Biochemist: This site on Wallemia replication factor A protein 3 scatters hydrophobic side chains among polar and charged ones. How does an antibody cover the greasy parts without stranding polar groups away from water?

The target sequence is: MDVSTIYVNSSNLNNFIGTTVRLVGKVLKVNENVAMLESTDGGQISVTMNRESDYGHSKFVEIIGKVQSEFAVQEYTSIPLGDELDLGAIDRVIQVMLKHRDIF

The starting Fv, numbered sequentially along each chain, is: VH: EVQLVESGAEVKKPGSSVKVSCKASGGNFRNYVISWVRQAPGQGLEWMGRIIPAYDNTRYAQKFQGRVTITADESTSTAYMELSSLRSEDTAVYYCARFPVDPLTDNYGYWGQGTTVTVSS VL: QSALTQPASVSGSLGQSVTISCTGTSSDIGGGLFVSWYQQHPGKAPNLMIYDTIRASGVSNRFSGSKSGNTASLTISGLQAEDEADYYCSSYDSSGNLVFGGGTKLTVL

The two are predicted to dock like this:
Amino acid sequence: MDVSTIYVNSSNLNNFIGTTVRLVGKVLKVNENVAMLESTDGGQISVTMNRESDYGHSKFVEIIGKVQSEFAVQEYTSIPLGDELDLGAIDRVIQVMLKHRDIF
Amino acid sequence: EVQLVESGAEVKKPGSSVKVSCKASGGNFRNYVISWVRQAPGQGLEWMGRIIPAYDNTRYAQKFQGRVTITADESTSTAYMELSSLRSEDTAVYYCARFPVDPLTDNYGYWGQGTTVTVSS
Amino acid sequence: QSALTQPASVSGSLGQSVTISCTGTSSDIGGGLFVSWYQQHPGKAPNLMIYDTIRASGVSNRFSGSKSGNTASLTISGLQAEDEADYYCSSYDSSGNLVFGGGTKLTVL
Repeated sequence: MDVSTIYVNSSNLNNFIGTTVRLVGKVLKVNENVAMLESTDGGQISVTMNRESDYGHSKFVEIIGKVQSEFAVQEYTSIPLGDELDLGAIDRVIQVMLKHRDIF
Repeated sequence: EVQLVESGAEVKKPGSSVKVSCKASGGNFRNYVISWVRQAPGQGLEWMGRIIPAYDNTRYAQKFQGRVTITADESTSTAYMELSSLRSEDTAVYYCARFPVDPLTDNYGYWGQGTTVTVSS
Repeated sequence: QSALTQPASVSGSLGQSVTISCTGTSSDIGGGLFVSWYQQHPGKAPNLMIYDTIRASGVSNRFSGSKSGNTASLTISGLQAEDEADYYCSSYDSSGNLVFGGGTKLTVL
């Protein structure tokens, strides 16, 4: 089985429950080990952080993780993306990638 | 504070359809996950499907695929479930429910009072 | 029909503790998918008690949820008469659809 990690946004997350995905978001707040992110399409995603994650110095992050519910992800790893990012432009790319996902 | 109010009880004949409404008050309706769950007399809970109104995104349990339609109207904060080709075994209480989205800050589950649908000749 | 297995009934005496189990698979509970617990009194709508392992707002600290392996557990300590009800767990099946366990009737002796 060829399993590839795809990018999703909040509106599509619910279609991937139980699978590993990539997402990009703006860190809205962190409370204990849970981060709330603004997804590329403007919706919110709850991320359960792994022990070694620290989002405090970056406004934007990429998350690779397992979808736990319609709006929740368990993080495997995170990649800080800095403080300047056009979420809308990224969302347009994600939408194109999701359409081509259906071909396979 | 958040309330889900369902439409009144229905008595239907086999082969007909029923449409149950679920009006939400309080909170932000478009960001809800609204599920429909039924319970036949003396039986357990059975998930039928759900809608995420912000995205008009629906998912149906396979058992009901082709017979159930779930919709939402953001302007009235109301979700609807329509079940067609009714049979006597569809006699049940039909609940709408809003499930939580965030375990730390939004961990409320809200359930409607239930709508009794009786299918008999 | 349910992929989640609960005992049909459990019982406990006033003031004691009981645990209700909900066993799934490595694809759901064992894979980290969320589990929820609901309490239902006769003739009433269900109430959310536990969202994954976190108590829902307004729920007594006598209720706690945990997960280990493929099994989620609801523990009720200091049993009271009003705890007598049906209890359901829920999670997701392999297609990502929500599913309920068959329910457990708790009797308080």

Structural biologist: Every structure and binding verdict here comes from computation, not experiment.

Biochemist: What does light-chain Y92E do in CDR-L3?

Structural biologist: Predicted affinity falls sharply. The tyrosine lies against target I17, S69 and E70 and hydrogen-bonds to E70. Glutamate would remove the ring and put like charges together, though the variant cannot be placed reliably.

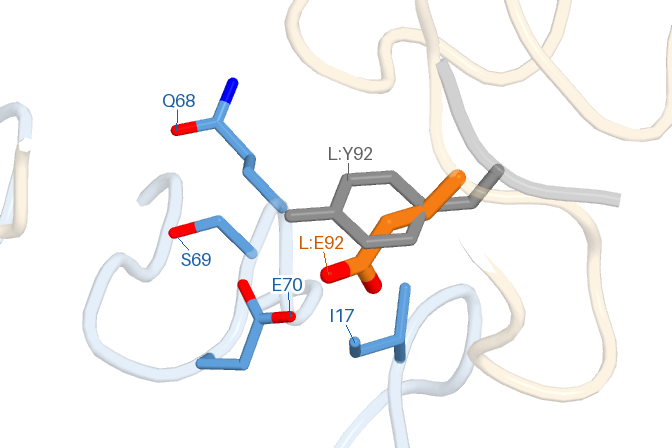
Light-chain Y92E is overlaid on the earlier pose near target I17, Q68, S69 and E70, with the old side chain gray, the new orange and target residues blue. The close-ups each come from a single predicted structure, whose polar contacts are dashed; a bond that most other predictions lack is treated as absent in the text.

Biochemist: And light-chain L33F, in CDR-L1?

Structural biologist: It is predicted to bind far more weakly. Leucine fits against target I17, G18 and Q68. A rigid ring may be too bulky there, but no dependable pose confirms that.

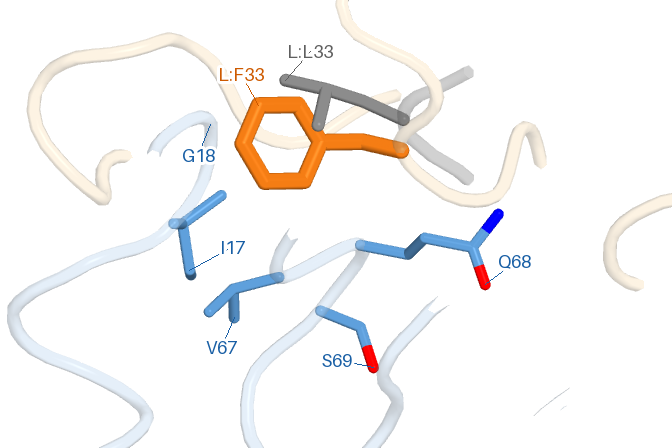
Light-chain L33F is overlaid on the earlier pose near target I17, G18 and Q68.

Biochemist: What about heavy-chain Y55H, D102L and L104F together?

Structural biologist: They badly underperform the start in silico. Originally, the CDR-H2 tyrosine touches target S10 and S11, hydrogen-bonding to S10. In CDR-H3, the aspartate meets target M36, and the leucine target N31 and V34. The variant's placement is uncertain, and no single mutation can be blamed.

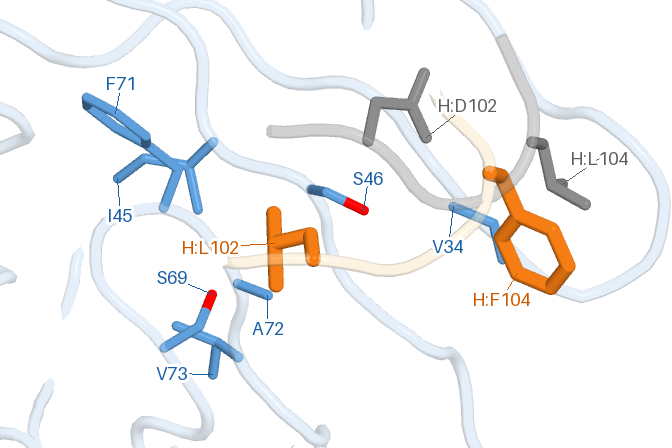
Heavy-chain D102L and L104F are overlaid on the earlier pose near target V34, S46 and F71.

Biochemist: How does heavy-chain P100E fare?

Structural biologist: Predicted affinity rises greatly, making this the best design so far. Proline has no consistent contact, and glutamate only grazes target F71. However, neighboring heavy-chain V101 gains packing against target M36 and Q44 and a backbone hydrogen bond to S46. Removing proline's constraint plausibly lets CDR-H3 settle onto these strands, although light-chain L33 and F34 give up some contacts around target Q68 and S69.

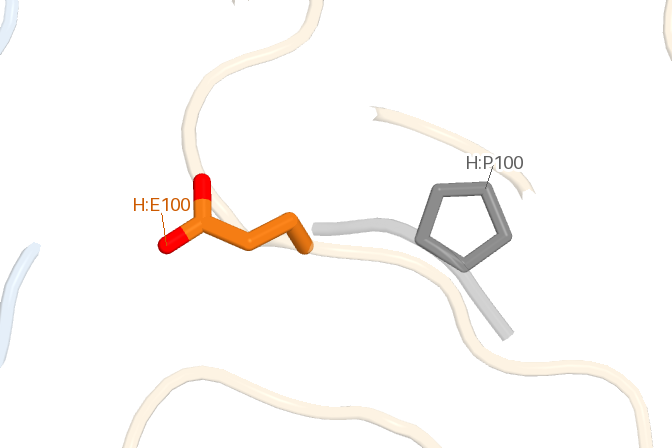
Heavy-chain P100E is shown with no target residue close enough to draw.

Biochemist: On that background, what about heavy-chain L104N?

Structural biologist: Predicted affinity is essentially unchanged, so leucine stays. The antibody sits differently, with asparagine against target Y76 instead of N31 and V34. The new arrangement may offset the lost hydrophobic contact.

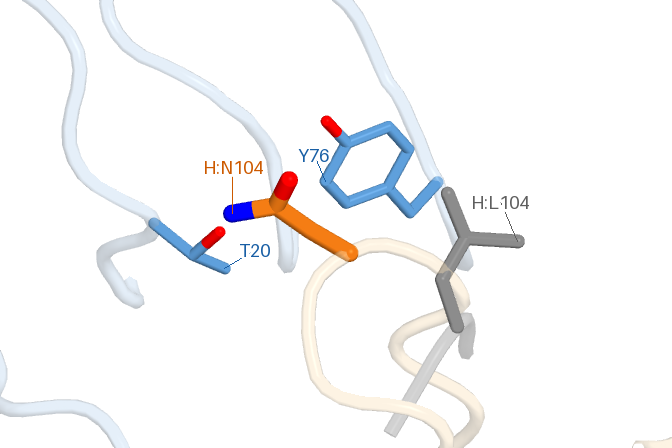
Heavy-chain L104N appears near target T20 and Y76, with the old binder overlaid on the new pose.

Biochemist: Suppose a step combines heavy-chain T105S with light-chain D28N and S94T.

Structural biologist: It is predicted to bind more tightly, and all three carry forward. The new CDR-L3 threonine brushes target I17 and G18, where serine had no stable contact. Neither other position engages the target consistently, before or after. Light-chain L33 also trades target I17 for Q68, but these small shifts don't clearly explain the gain.

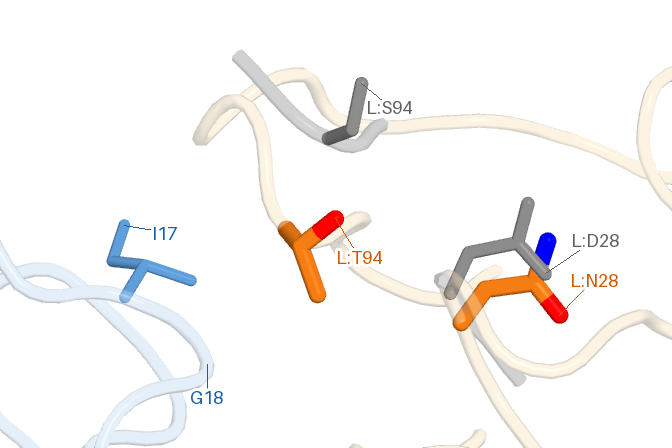
Light-chain S94T and D28N are shown with target I17 and G18.

Biochemist: What happens with heavy-chain L104D?

Structural biologist: Predicted affinity falls steeply. The pose changes, and a hydrogen bond to target T20 replaces leucine's packing on N31 and V34. Since similarly sized asparagine is tolerated, the negative charge is the likelier problem.

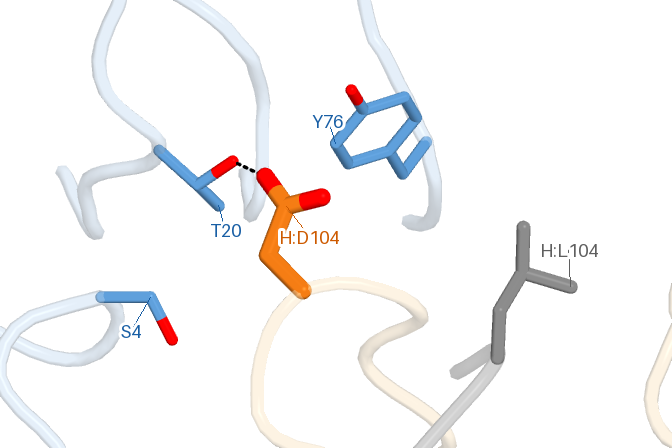
Heavy-chain L104D appears near target S4, T20 and Y76, with the old binder overlaid on the new pose.

Biochemist: And heavy-chain Y55T and D102Y with light-chain I54Y?

Structural biologist: That variant is predicted to bind much more weakly. Threonine loses the hydrogen bond to target S10 and hardly reaches S11. Heavy-chain position 102 exchanges a salt bridge with target K29 and packing on M36 for contacts with V34 and S46. The CDR-L2 tyrosine hydrogen-bonds to target N33 and rests on V34, both of which isoleucine only skimmed, but apparently this cannot repay the losses.

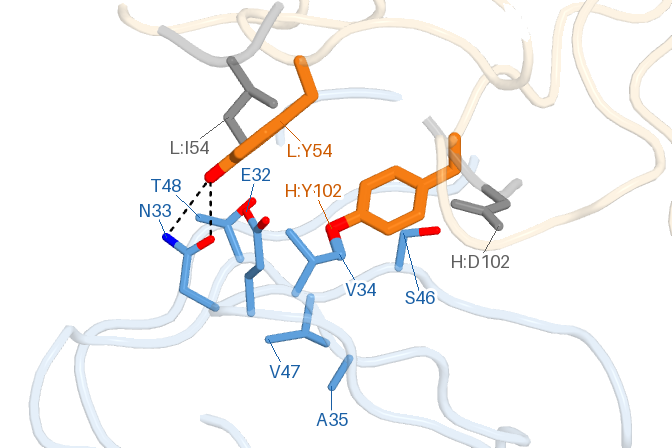
Heavy-chain D102Y and light-chain I54Y are shown with target N33, V34 and S46.

Biochemist: What does heavy-chain V33H do in CDR-H1?

Structural biologist: In silico, it underperforms by a wide margin. Valine sits against target E70 and F71, whereas histidine hydrogen-bonds to E70 but leaves F71. Heavy-chain I52 and R59 also lose hold of target N14, suggesting that the larger, polar ring displaces CDR-H2.

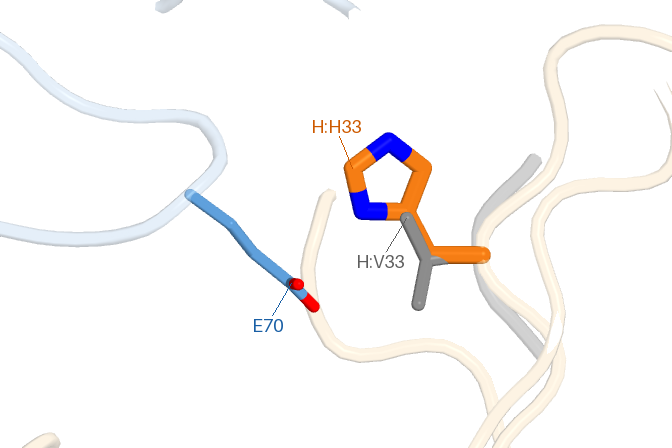
Heavy-chain V33H appears beside target E70, with the old binder overlaid on the new pose.

Biochemist: How about heavy-chain N57D and V101N plus light-chain Y92R?

Structural biologist: Predicted affinity falls a long way. Aspartate turns a glancing contact with target N14 into a hydrogen bond, and arginine forms a salt bridge with target E70, keeping I17 but losing S69. Meanwhile, asparagine retains none of valine's contacts with target M36, Q44, I45, S46 and F71. Uncovering that partly hydrophobic patch may dominate, though this step doesn't isolate it.

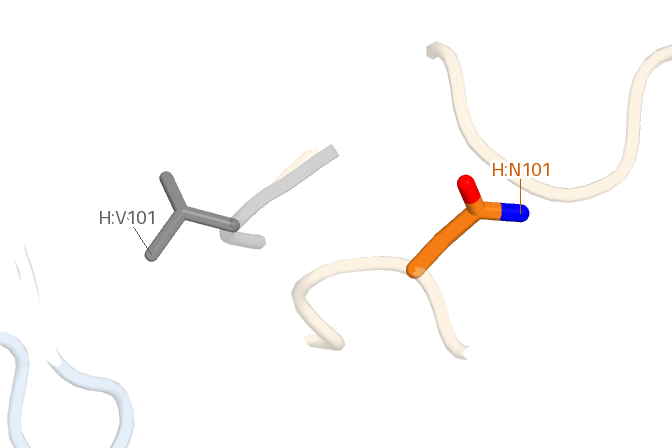
Heavy-chain V101N appears with the old binder overlaid on the new pose and no target residue close enough to draw.

Biochemist: What comes of light-chain G31R and F34N?

Structural biologist: The pair outperforms the best design so far in silico and is kept. Arginine preserves glycine's backbone hydrogen bond to target K66 and adds packing against G18. Asparagine drops phenylalanine's contacts with target T48 and Q74 but still touches Q68 and keeps a backbone hydrogen bond to it. Light-chain L33 also regains target I17. A small amide may suit these polar surroundings, but either mutation could be responsible.

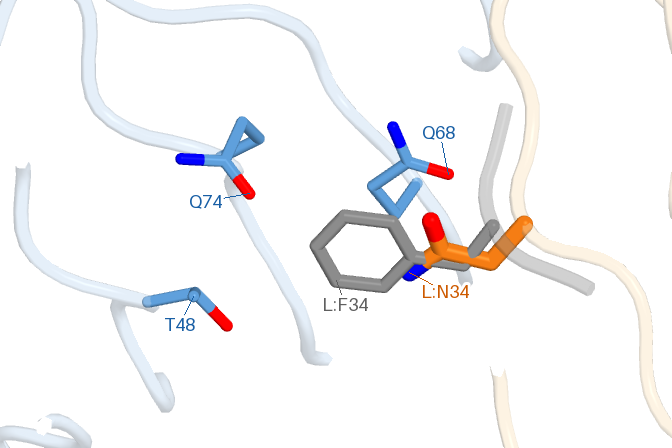
Light-chain F34N is shown with target T48, Q68 and Q74.

Biochemist: And heavy-chain R50L, in CDR-H2?

Structural biologist: It is predicted to bind more weakly. In the best design so far, arginine lies along target E70 and pairs with its charge, while leucine scarcely reaches it. Heavy-chain R59 picks up a salt bridge to E70, seemingly an incomplete substitute.

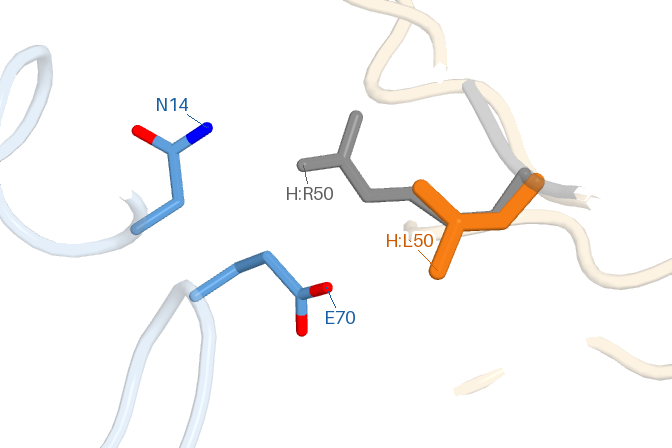
Heavy-chain R50L is shown with target N14 and E70.

Biochemist: What about heavy-chain Y32I and F99L?

Structural biologist: Together they underperform severely in silico. Both rings lightly touch target F71, and neither replacement holds a contact. Despite some new CDR-H3 packing, heavy-chain I52 comes away from target N14 and F71, and heavy-chain Y55 loses packing on target S10. The rings may brace the binding loops.

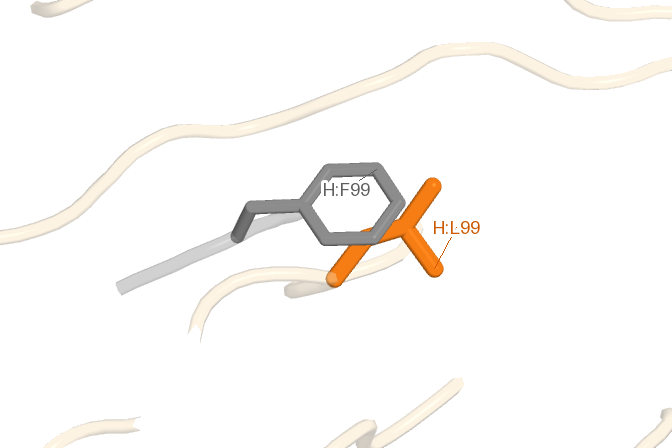
Heavy-chain F99L is shown with no target residue close enough to draw.

Biochemist: Take heavy-chain V101E and P103L with light-chain T94S.

Structural biologist: Predicted affinity falls. Glutamate merely grazes target S46, abandoning valine's packing and backbone hydrogen bond. Heavy-chain position 103 moves from target V34 to S46, while light-chain position 94 still brushes target I17. As with asparagine, a polar replacement for valine seems ill suited to target M36, I45 and F71, although other mutations again accompany it.

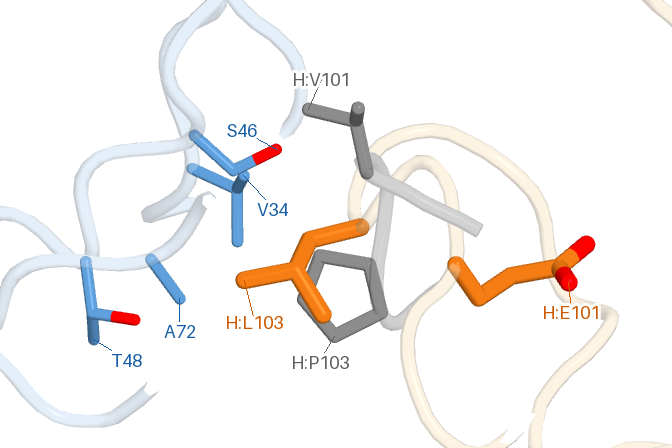
Heavy-chain V101E and P103L appear near target V34, S46, T48 and A72, with the old binder overlaid on the new pose.

Biochemist: And heavy-chain P103E alone?

Structural biologist: The antibody is predicted to bind more weakly. Proline rests on target V34, whereas glutamate just skims M36. Heavy-chain V101 loses its hydrogen bond to target S46, and heavy-chain D102 leaves M36. Unlike the proline at heavy-chain position 100, this one may hold a useful loop shape.

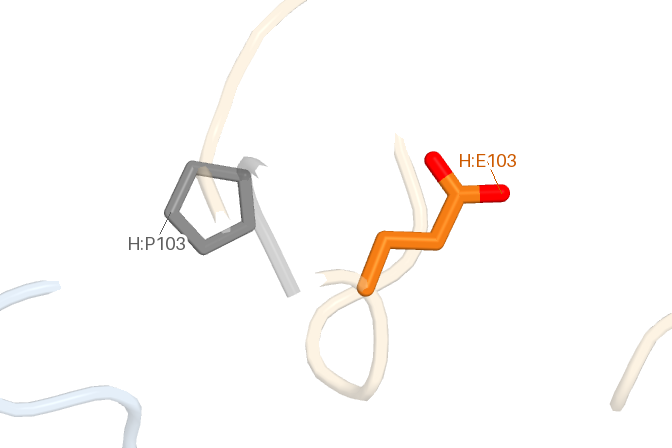
Heavy-chain P103E appears with the old binder overlaid on the new pose and no target residue close enough to draw.

Biochemist: What do light-chain R31G, L33N and T94S do?

Structural biologist: They underperform in silico. Glycine keeps the backbone bond to target K66 but not the packing on G18. Asparagine only brushes target G18 and K66, where leucine covered I17, G18 and Q68, and serine loses threonine's faint touch on I17. Light-chain G32 also loses its backbone hydrogen bond to target Q68. Thinner CDR-L1 packing is a plausible cause.

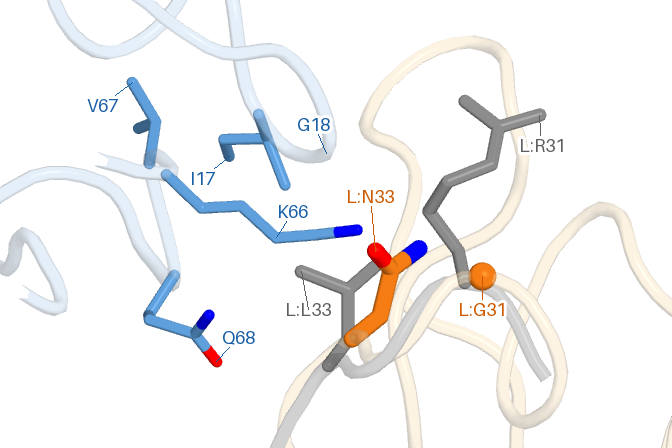
Light-chain L33N and R31G are shown with target I17, G18, K66 and Q68.

Biochemist: Which design ranks highest overall?

Structural biologist: The one carrying heavy-chain P100E and T105S with light-chain D28N, G31R, F34N and S94T. It is predicted to bind far more tightly than the start, with a confidently modelled interface.

Its sequence is: VH: EVQLVESGAEVKKPGSSVKVSCKASGGNFRNYVISWVRQAPGQGLEWMGRIIPAYDNTRYAQKFQGRVTITADESTSTAYMELSSLRSEDTAVYYCARFEVDPLSDNYGYWGQGTTVTVSS VL: QSALTQPASVSGSLGQSVTISCTGTSSNIGRGLNVSWYQQHPGKAPNLMIYDTIRASGVSNRFSGSKSGNTASLTISGLQAEDEADYYCSSYDTSGNLVFGGGTKLTVL

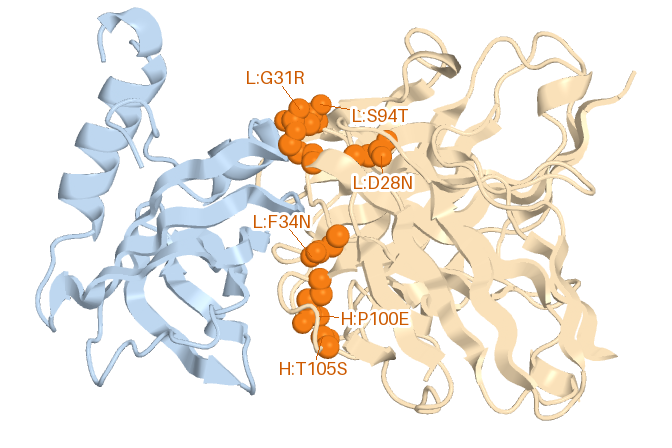
The whole complex shows the target in pale blue, the binder in pale orange and side chains differing from the start as orange spheres.

Biochemist: So what does this target want from a binder?

Structural biologist: The predictions favor compact hydrophobic side chains on its greasy patches: heavy-chain V101 on target M36, I45 and F71, heavy-chain V33 and I52 on target F71, heavy-chain P103 on target V34, and light-chain L33 on target I17. They also favor partners for its polar groups: heavy-chain R50 and light-chain Y92 for target E70, heavy-chain Y55 for target S10, and the CDR-L1 backbone for target K66 and Q68. Loop shape appears to matter too, with glutamate preferred over proline at heavy-chain position 100, and the heavy-chain Y32 and F99 pair best retained.

They disfavor larger rings at position 33 of either chain, and acids at light-chain position 92 or heavy-chain positions 103 and 104. Polar replacements for heavy-chain V101 are probably worth avoiding as well, as is gaining a hydrogen bond at the expense of established packing.